Shaping a nanobody against TssL

An isoleucine, set between a proline and an alanine in a loop, is the landmark of this site. Nearby lie a short helix and strands carrying both charged and uncharged side chains. The target is the long form of the type VI secretion system protein TssL from an unclassified Pseudoalteromonas, possibly just one domain of it.

Target sequence: MVVKKSNDRIRISIKSESLFNQGNSQLLPSFQPILEKLALSLEGTKGRILITGHTDDTPISTDRYPSNWHLSLARATQVANSMAKSTNLSGRLWPEGKGAAEPIASNSDSASRSLNRRIEIDLLF

Starting nanobody: QVQLVESGGGLVQAGGSLRLSCAASGSIFSLNVVGWYRQAPGKQRELVAVIASGGLTNYADSVEGRSTISSDNAKNTVYLQLSSLKPEDTAVYYCNADRFYDRSGSSKEQYWGQGTQVTVSS

Predicted complex (target, then binder):
Amino acid sequence: MVVKKSNDRIRISIKSESLFNQGNSQLLPSFQPILEKLALSLEGTKGRILITGHTDDTPISTDRYPSNWHLSLARATQVANSMAKSTNLSGRLWPEGKGAAEPIASNSDSASRSLNRRIEIDLLF
Amino acid sequence: QVQLVESGGGLVQAGGSLRLSCAASGSIFSLNVVGWYRQAPGKQRELVAVIASGGLTNYADSVEGRSTISSDNAKNTVYLQLSSLKPEDTAVYYCNADRFYDRSGSSKEQYWGQGTQVTVSS
Repeated sequence: MVVKKSNDRIRISIKSESLFNQGNSQLLPSFQPILEKLALSLEGTKGRILITGHTDDTPISTDRYPSNWHLSLARATQVANSMAKSTNLSGRLWPEGKGAAEPIASNSDSASRSLNRRIEIDLLF
Repeated sequence: QVQLVESGGGLVQAGGSLRLSCAASGSIFSLNVVGWYRQAPGKQRELVAVIASGGLTNYADSVEGRSTISSDNAKNTVYLQLSSLKPEDTAVYYCNADRFYDRSGSSKEQYWGQGTQVTVSS
């Protein structure tokens, strides 16, 4: 989990494999305590909290997730639901999915493409 | 037109540590990903670690738990900390970077440094 501050936000970036099994949107039990502590720390702040799901460019099409966009949105939604639990954040949480549209690294090799499989949590100023 | 210069290699005893540096002649934060690769004599070049501009990292299995890649924005430098070094870590270590020209990454440019030798004695 990586935290970076810029002029307009604080961004928390999390690799999807820390949060979910492959092709799944159910949060791993091992990460739930970390996500709860993060959510509690955000209660003392103000502003919109944007939760963005991203995939690599491997196309998915399953009955449950017809596209990369559907999976990415479902993942962001599950993160938002978890963060809202037992906190005052629910009205500030804005989940969205980008599918594979916004890579941060090349999709041409496995180590770089794994960086594209991520959740970004942005506290907007 | 980014130039990458590696430093920090040398001779170290097994179990020791080294910190490699990759200094960029331009803004390293205009680069989408910076990586470290290594090549031992008679072997193919292999990935060691990568860091994206947002700070996310990934590691090769052979160095996971024994290496840390990091960046320093103020110094335009990416670091690779190697610990618990083994003789099989002996290699020339190369810095590599990608710059995307478009948002999708389908148009990109790659840059390579000259390399720095790491030698691990038993």

Numbering runs sequentially along each chain, without an antibody scheme. All structures and binding effects here are model predictions, and experiments might show otherwise.

At the start, the binder's V33 (CDR1), A52 (CDR2) and F100 (CDR3) lay against the target's P103–A105 loop. Its V50 and N58 met the helix around target A111, and its L56 and T57 met the strands. Every swap below is in the binder and was judged against the best design so far.

Design 1. V50T in CDR2 with S104E in CDR3 gave a large predicted loss. V50 had rested on target A111 and L115, while S104 only grazed target P103. The variant had no reliable pose, but a hydroxyl plausibly suited that nonpolar helix patch poorly.

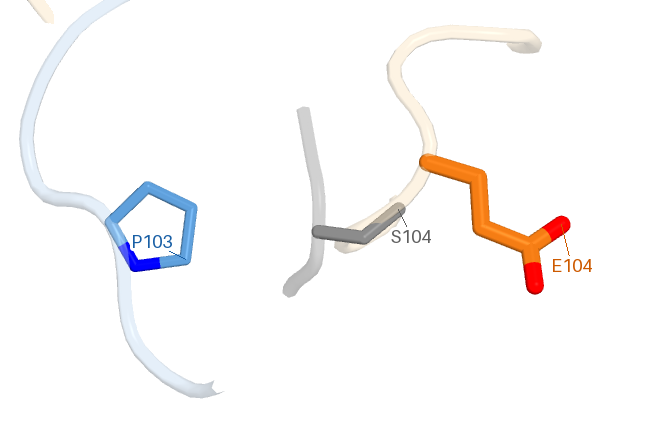
S104E, overlaid on the earlier pose near target P103, with the old side chain gray, the new one orange and target residues blue. Dashes in these pictures mark polar contacts in a single prediction; some don't hold up in repeat predictions, and the text doesn't count them.

Design 2. With G54E in CDR2 and S104I, the modelled interaction got weaker. G54 had skimmed target V2 and K4, whereas E54 lay on target I104. The new isoleucine hardly reached the target. Binder A52 lost target I104 and binder F100 lost target P103, so the long glutamate may have disturbed the loop packing.

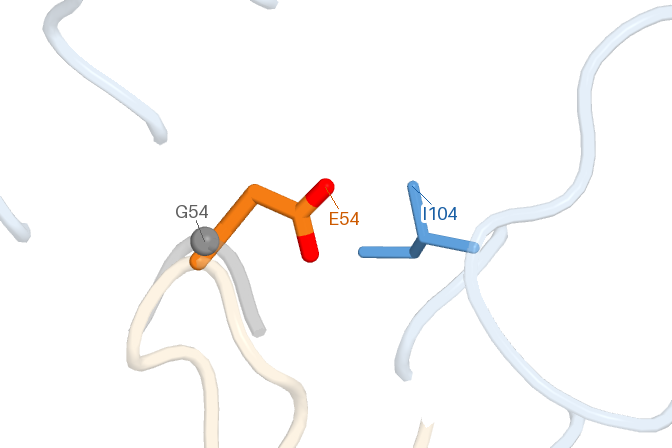
G54E beside target I104.

Design 3. R103K and K108N, both in CDR3, left predicted affinity about unchanged. Lysine kept the arginine's salt bridge to target E102. N108 gave up a hydrogen bond to target S106, which apparently mattered little. The starting design was kept.

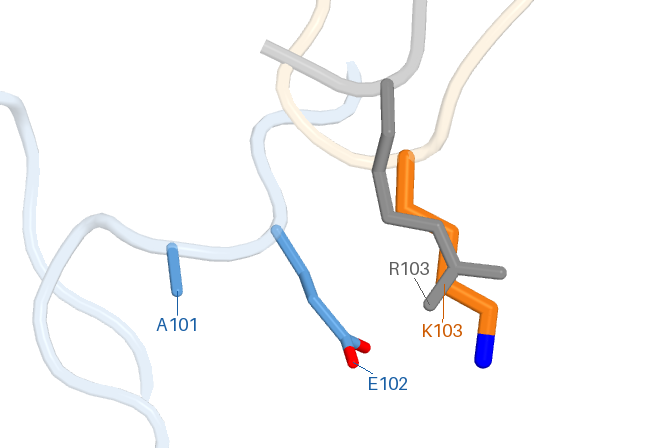
R103K with target A101 and E102.

Design 4. N32K in CDR1, V50E and R103Y made a far poorer predicted binder. N32 had only brushed target I104. Tyrosine could not replace the salt bridge to target E102, and glutamate put charge where valine had covered the helix. Without a dependable pose, either explanation remained tentative.

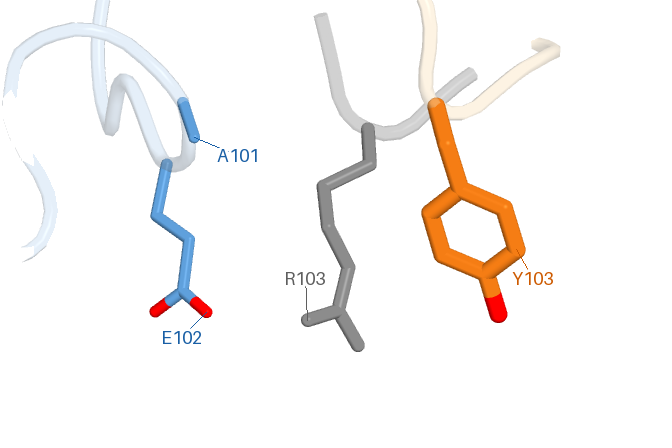
R103Y, overlaid on the earlier pose near target A101 and E102.

Design 5. After A52F and L56T in CDR2, predicted affinity fell sharply, and the model found no convincing pose. A52 had fitted against target I104, where a ring may have lacked room. Threonine was probably too short to span target V2, S13 and R118 as L56 had.

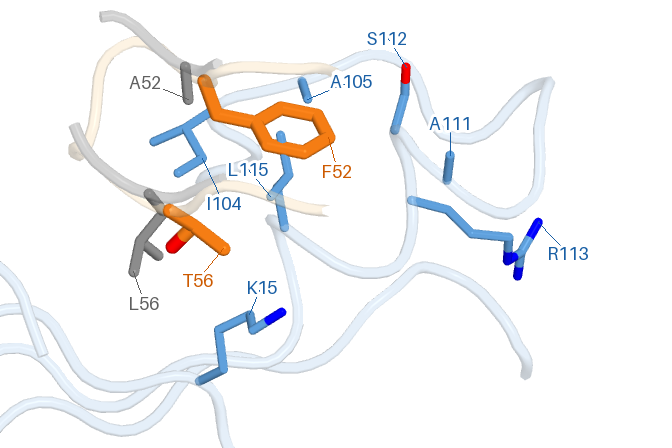
L56T and A52F, overlaid on the earlier pose near target K15, I104 and L115.

Design 6. F29S in CDR1 with G54D brought a predicted gain. Position 29 made no lasting contact before or after. D54 settled against target S13 and hydrogen-bonded to it, despite the like charge of target E120 nearby. A short polar side chain seemed to suit this strand, although its effect was not isolated. This became the best design so far.

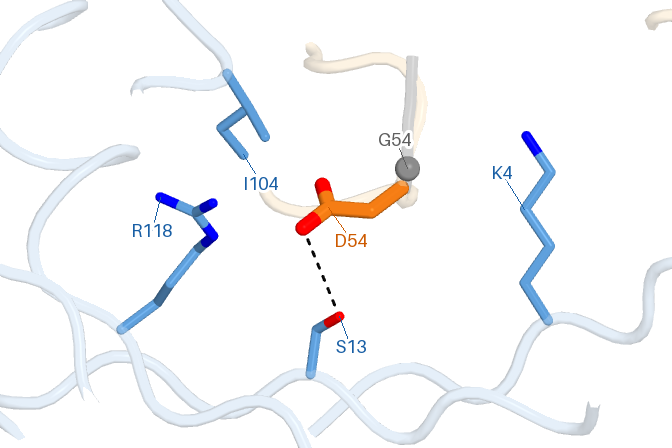
G54D among target K4, S13, I104 and R118.

Design 7. The design carrying V33T, N58K and the CDR3 swap Y101L was predicted to bind much more tightly. T33 stayed on target A105, and position 101 remained out of steady contact. K58 still lay on target A111 but lacked the asparagine's hydrogen bonds to that residue's backbone and to target S114. Binder N32 gained a hydrogen bond to the backbone of target I104. These contacts hardly explained so large a gain. All three swaps were carried forward.

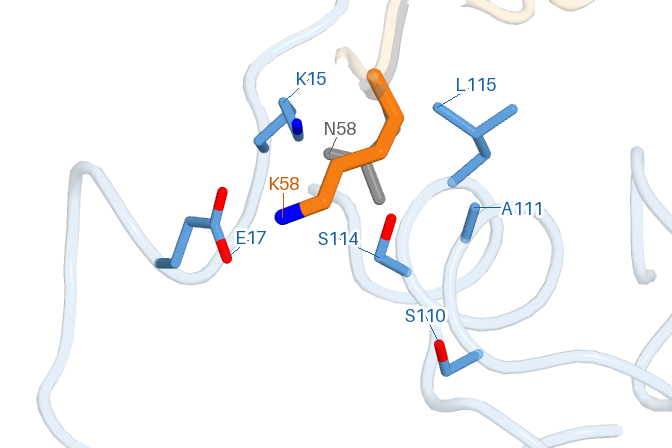
N58K near target K15, A111 and S114.

Design 8. D54W with F100V produced a large predicted loss. D54 had sat against target S13 and I104, and F100 had covered target P103 through S106. No trustworthy pose emerged; tryptophan may have crowded its site, or valine covered too little of the loop.

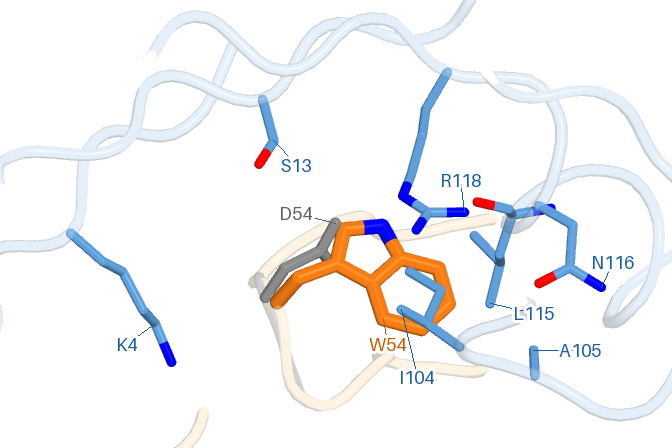
D54W, overlaid on the earlier pose near target S13, I104 and R118.

Design 9. T33M, D54F and T57Y in CDR2 made the modelled interaction far weaker, leaving the pose uncertain. Each enlarged a residue already in contact: T33 with target A105, D54 with target S13 and I104, and T57 with target K15 through a backbone hydrogen bond. Crowding was a reasonable suspect.

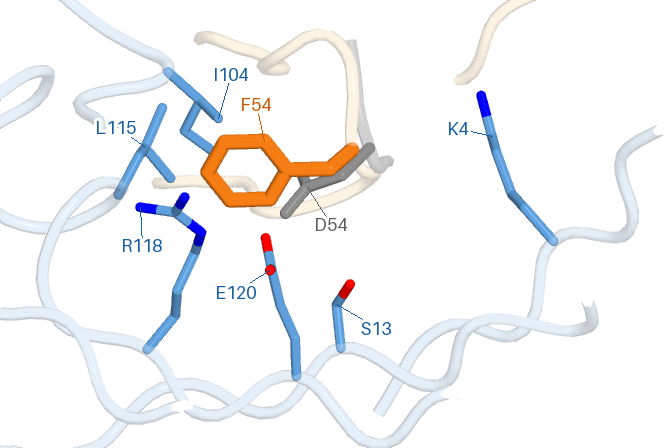
D54F, overlaid on the earlier pose near target S13, I104 and E120.

Design 10. With V50L and F100L, predicted affinity rose. V50 had by then touched only target L115, but leucine also reached target A111 and S112, plausibly filling the helix surface better. L100 kept target P103, A105 and S106, while binder N32 now packed against target I104. Binder S104 and G105 gained backbone hydrogen bonds with target N107. Binder A52 left target I104, and binder K108 lost its hydrogen bond to target S106. This became the best design so far.

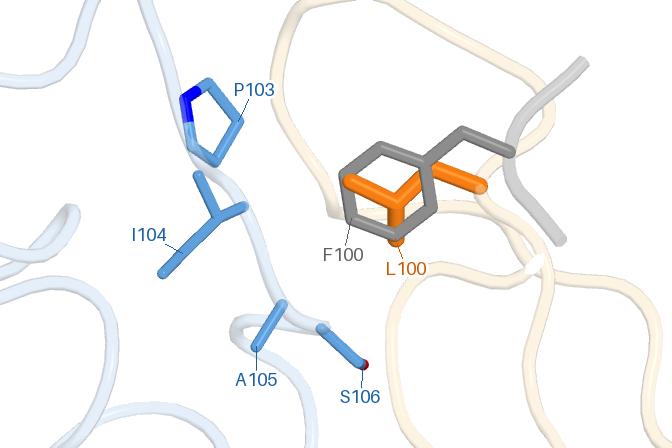
F100L along target P103, I104, A105 and S106.

Design 11. R103S and G105L in CDR3 made a poorer predicted binder. Position 103 only skimmed the target with either side chain. The backbone bonds from binder positions 104 and 105 to target N107 disappeared, as did a salt bridge between binder K108 and target D109. Glycine may have allowed a loop shape that leucine disfavored.

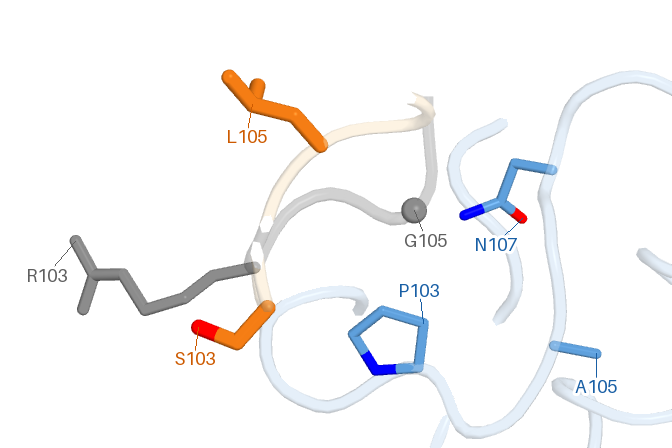
G105L and R103S near target P103, A105 and N107.

Design 12. For A52D with K58G, the predicted loss was large. Position 52 moved from target L115 to target I104, placing a charge against a nonpolar side chain, and glycine gave up the lysine's contact with target A111. Binder N32 and L56 also lost packing. A new salt bridge from binder D54 to target K4 evidently did not compensate.

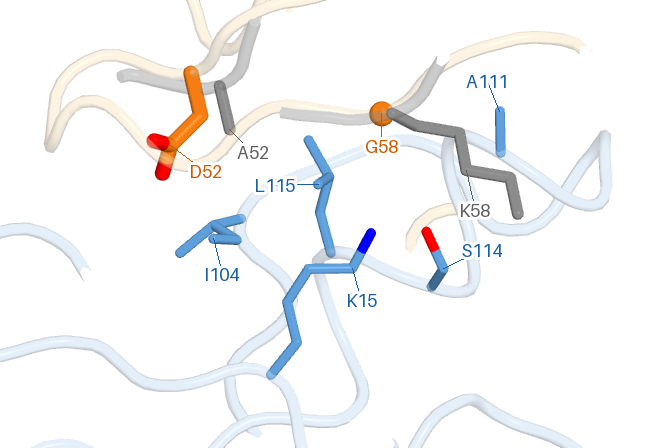
K58G and A52D near target I104, A111 and L115.

Design 13. N32E, L56Q and K58R yielded a design predicted to bind far more weakly. E32 lost the hydrogen bond to the backbone of target I104, which a carboxylate cannot donate. L56 had spanned target S13, I14, K15 and R118, but Q56 kept only S13. R58 bonded to target S114 and E17, yet approached the like-charged target K15, and binder L50 came off target S112 and L115. The new polar contacts apparently could not repay these losses.

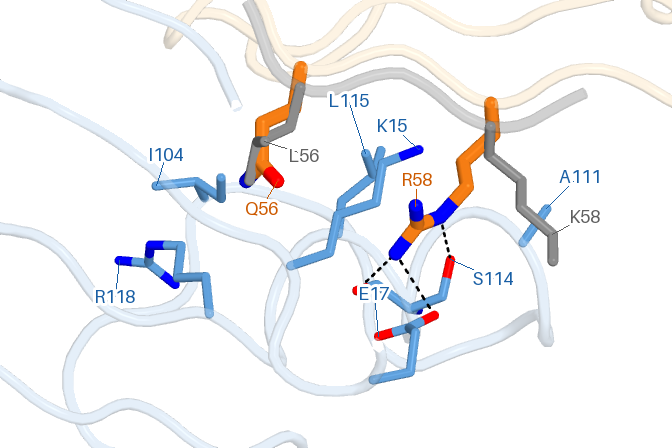
L56Q and K58R near target K15, E17, S114 and R118.

Design 14. Predicted affinity fell with S53A in CDR2 and G105P. Alanine preserved the backbone hydrogen bond to target K4. Proline, which is rigid and lacks an amide hydrogen, lay on target P103, and both positions 104 and 105 lost their bonds to target N107. Binder A52 and L56 lost some packing too. As in design 11, glycine seemed the better fit.

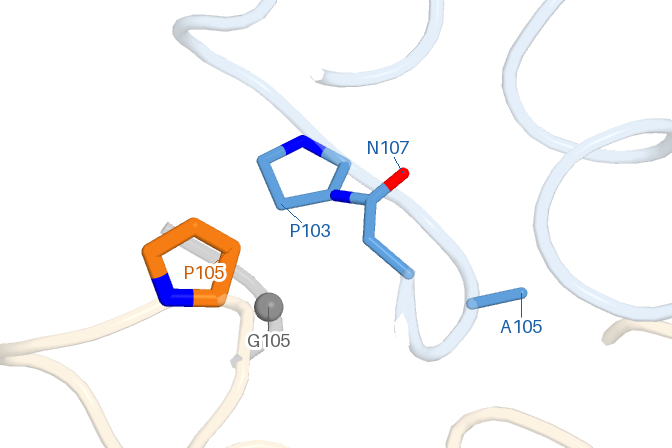
G105P near target P103, A105 and N107.

Design 15. L56F, K58N and G105R together made a much poorer predicted binder, with no credible pose. They altered the leucine on the target's strands, the lysine on target A111 and the glycine bonded to target N107. Any of these could have been responsible, including the return to N58.

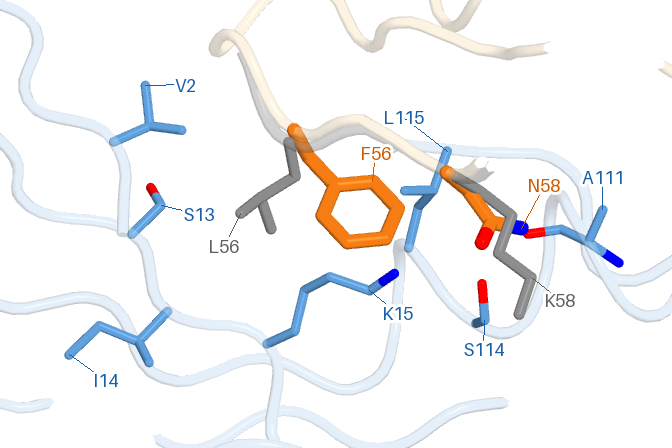
L56F and K58N, overlaid on the earlier pose near target S13, K15 and A111.

Design 16. D54S with S104R left the modelled interaction essentially as strong as before. D54 no longer bonded to target S13, and serine removed its charge near target E120 while making only glancing contacts. R104 kept the backbone bond to target N107, though binder N32 and A52 lost some packing. Neither original side chain appeared essential, but the swaps were not kept.

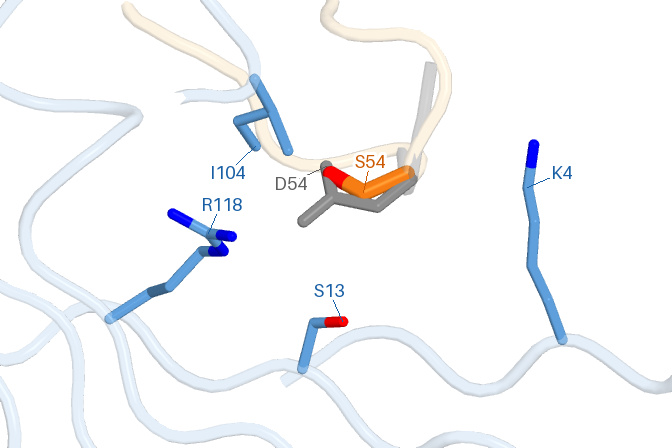
D54S among target K4, S13, I104 and R118.

Design 17. L50Y with D54F gave a large predicted loss and no secure pose. Tyrosine may have overfilled the space over target A111, S112 and L115. Phenylalanine removed the charge near target E120, but every design with a ring at position 54 had fared badly, always alongside other swaps.

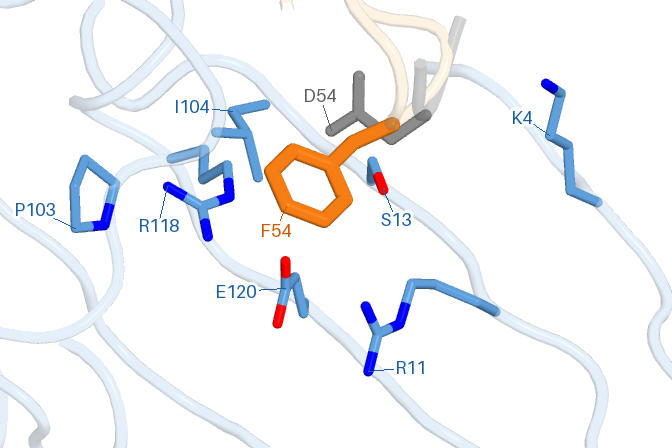
D54F, overlaid on the earlier pose near target S13, I104 and E120.

The best overall was design 10, carrying F29S, V33T, V50L, G54D, N58K, F100L and Y101L. It had a confidently modelled interface and was predicted to bind much more tightly than the start.

Final nanobody: QVQLVESGGGLVQAGGSLRLSCAASGSISSLNTVGWYRQAPGKQRELVALIASDGLTKYADSVEGRSTISSDNAKNTVYLQLSSLKPEDTAVYYCNADRLLDRSGSSKEQYWGQGTQVTVSS

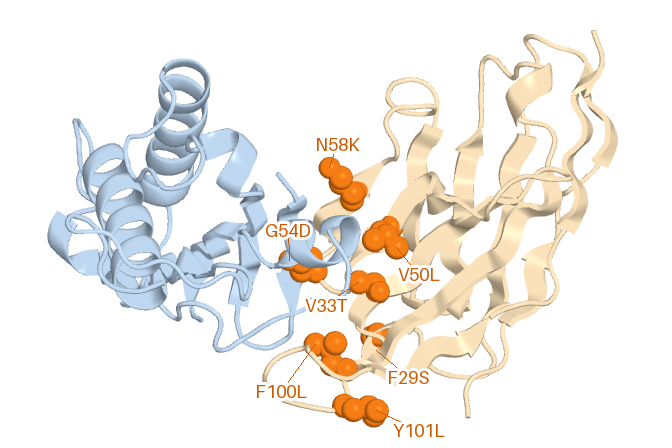
The final complex, with the target pale blue, the binder pale orange and side chains that differ from the start as orange spheres.

Because swaps always came in groups, preferences at single positions remain inferences. The predictions favored leucine at binder position 50 on the target's helix, at 56 across its strands and at 100 along its loop. They also favored N32 bonding to the backbone of target I104, compact residues at 33 and 52, lysine at 58 against target A111, and glycine at 105 for backbone pairing with target N107. Position 54 did best with a short polar side chain. The changes to avoid, by these predictions, were rings at 50, 52, 54 or 56, polar replacements at 50, 52 or 56, charge at 32, and any of the tested substitutes for G105.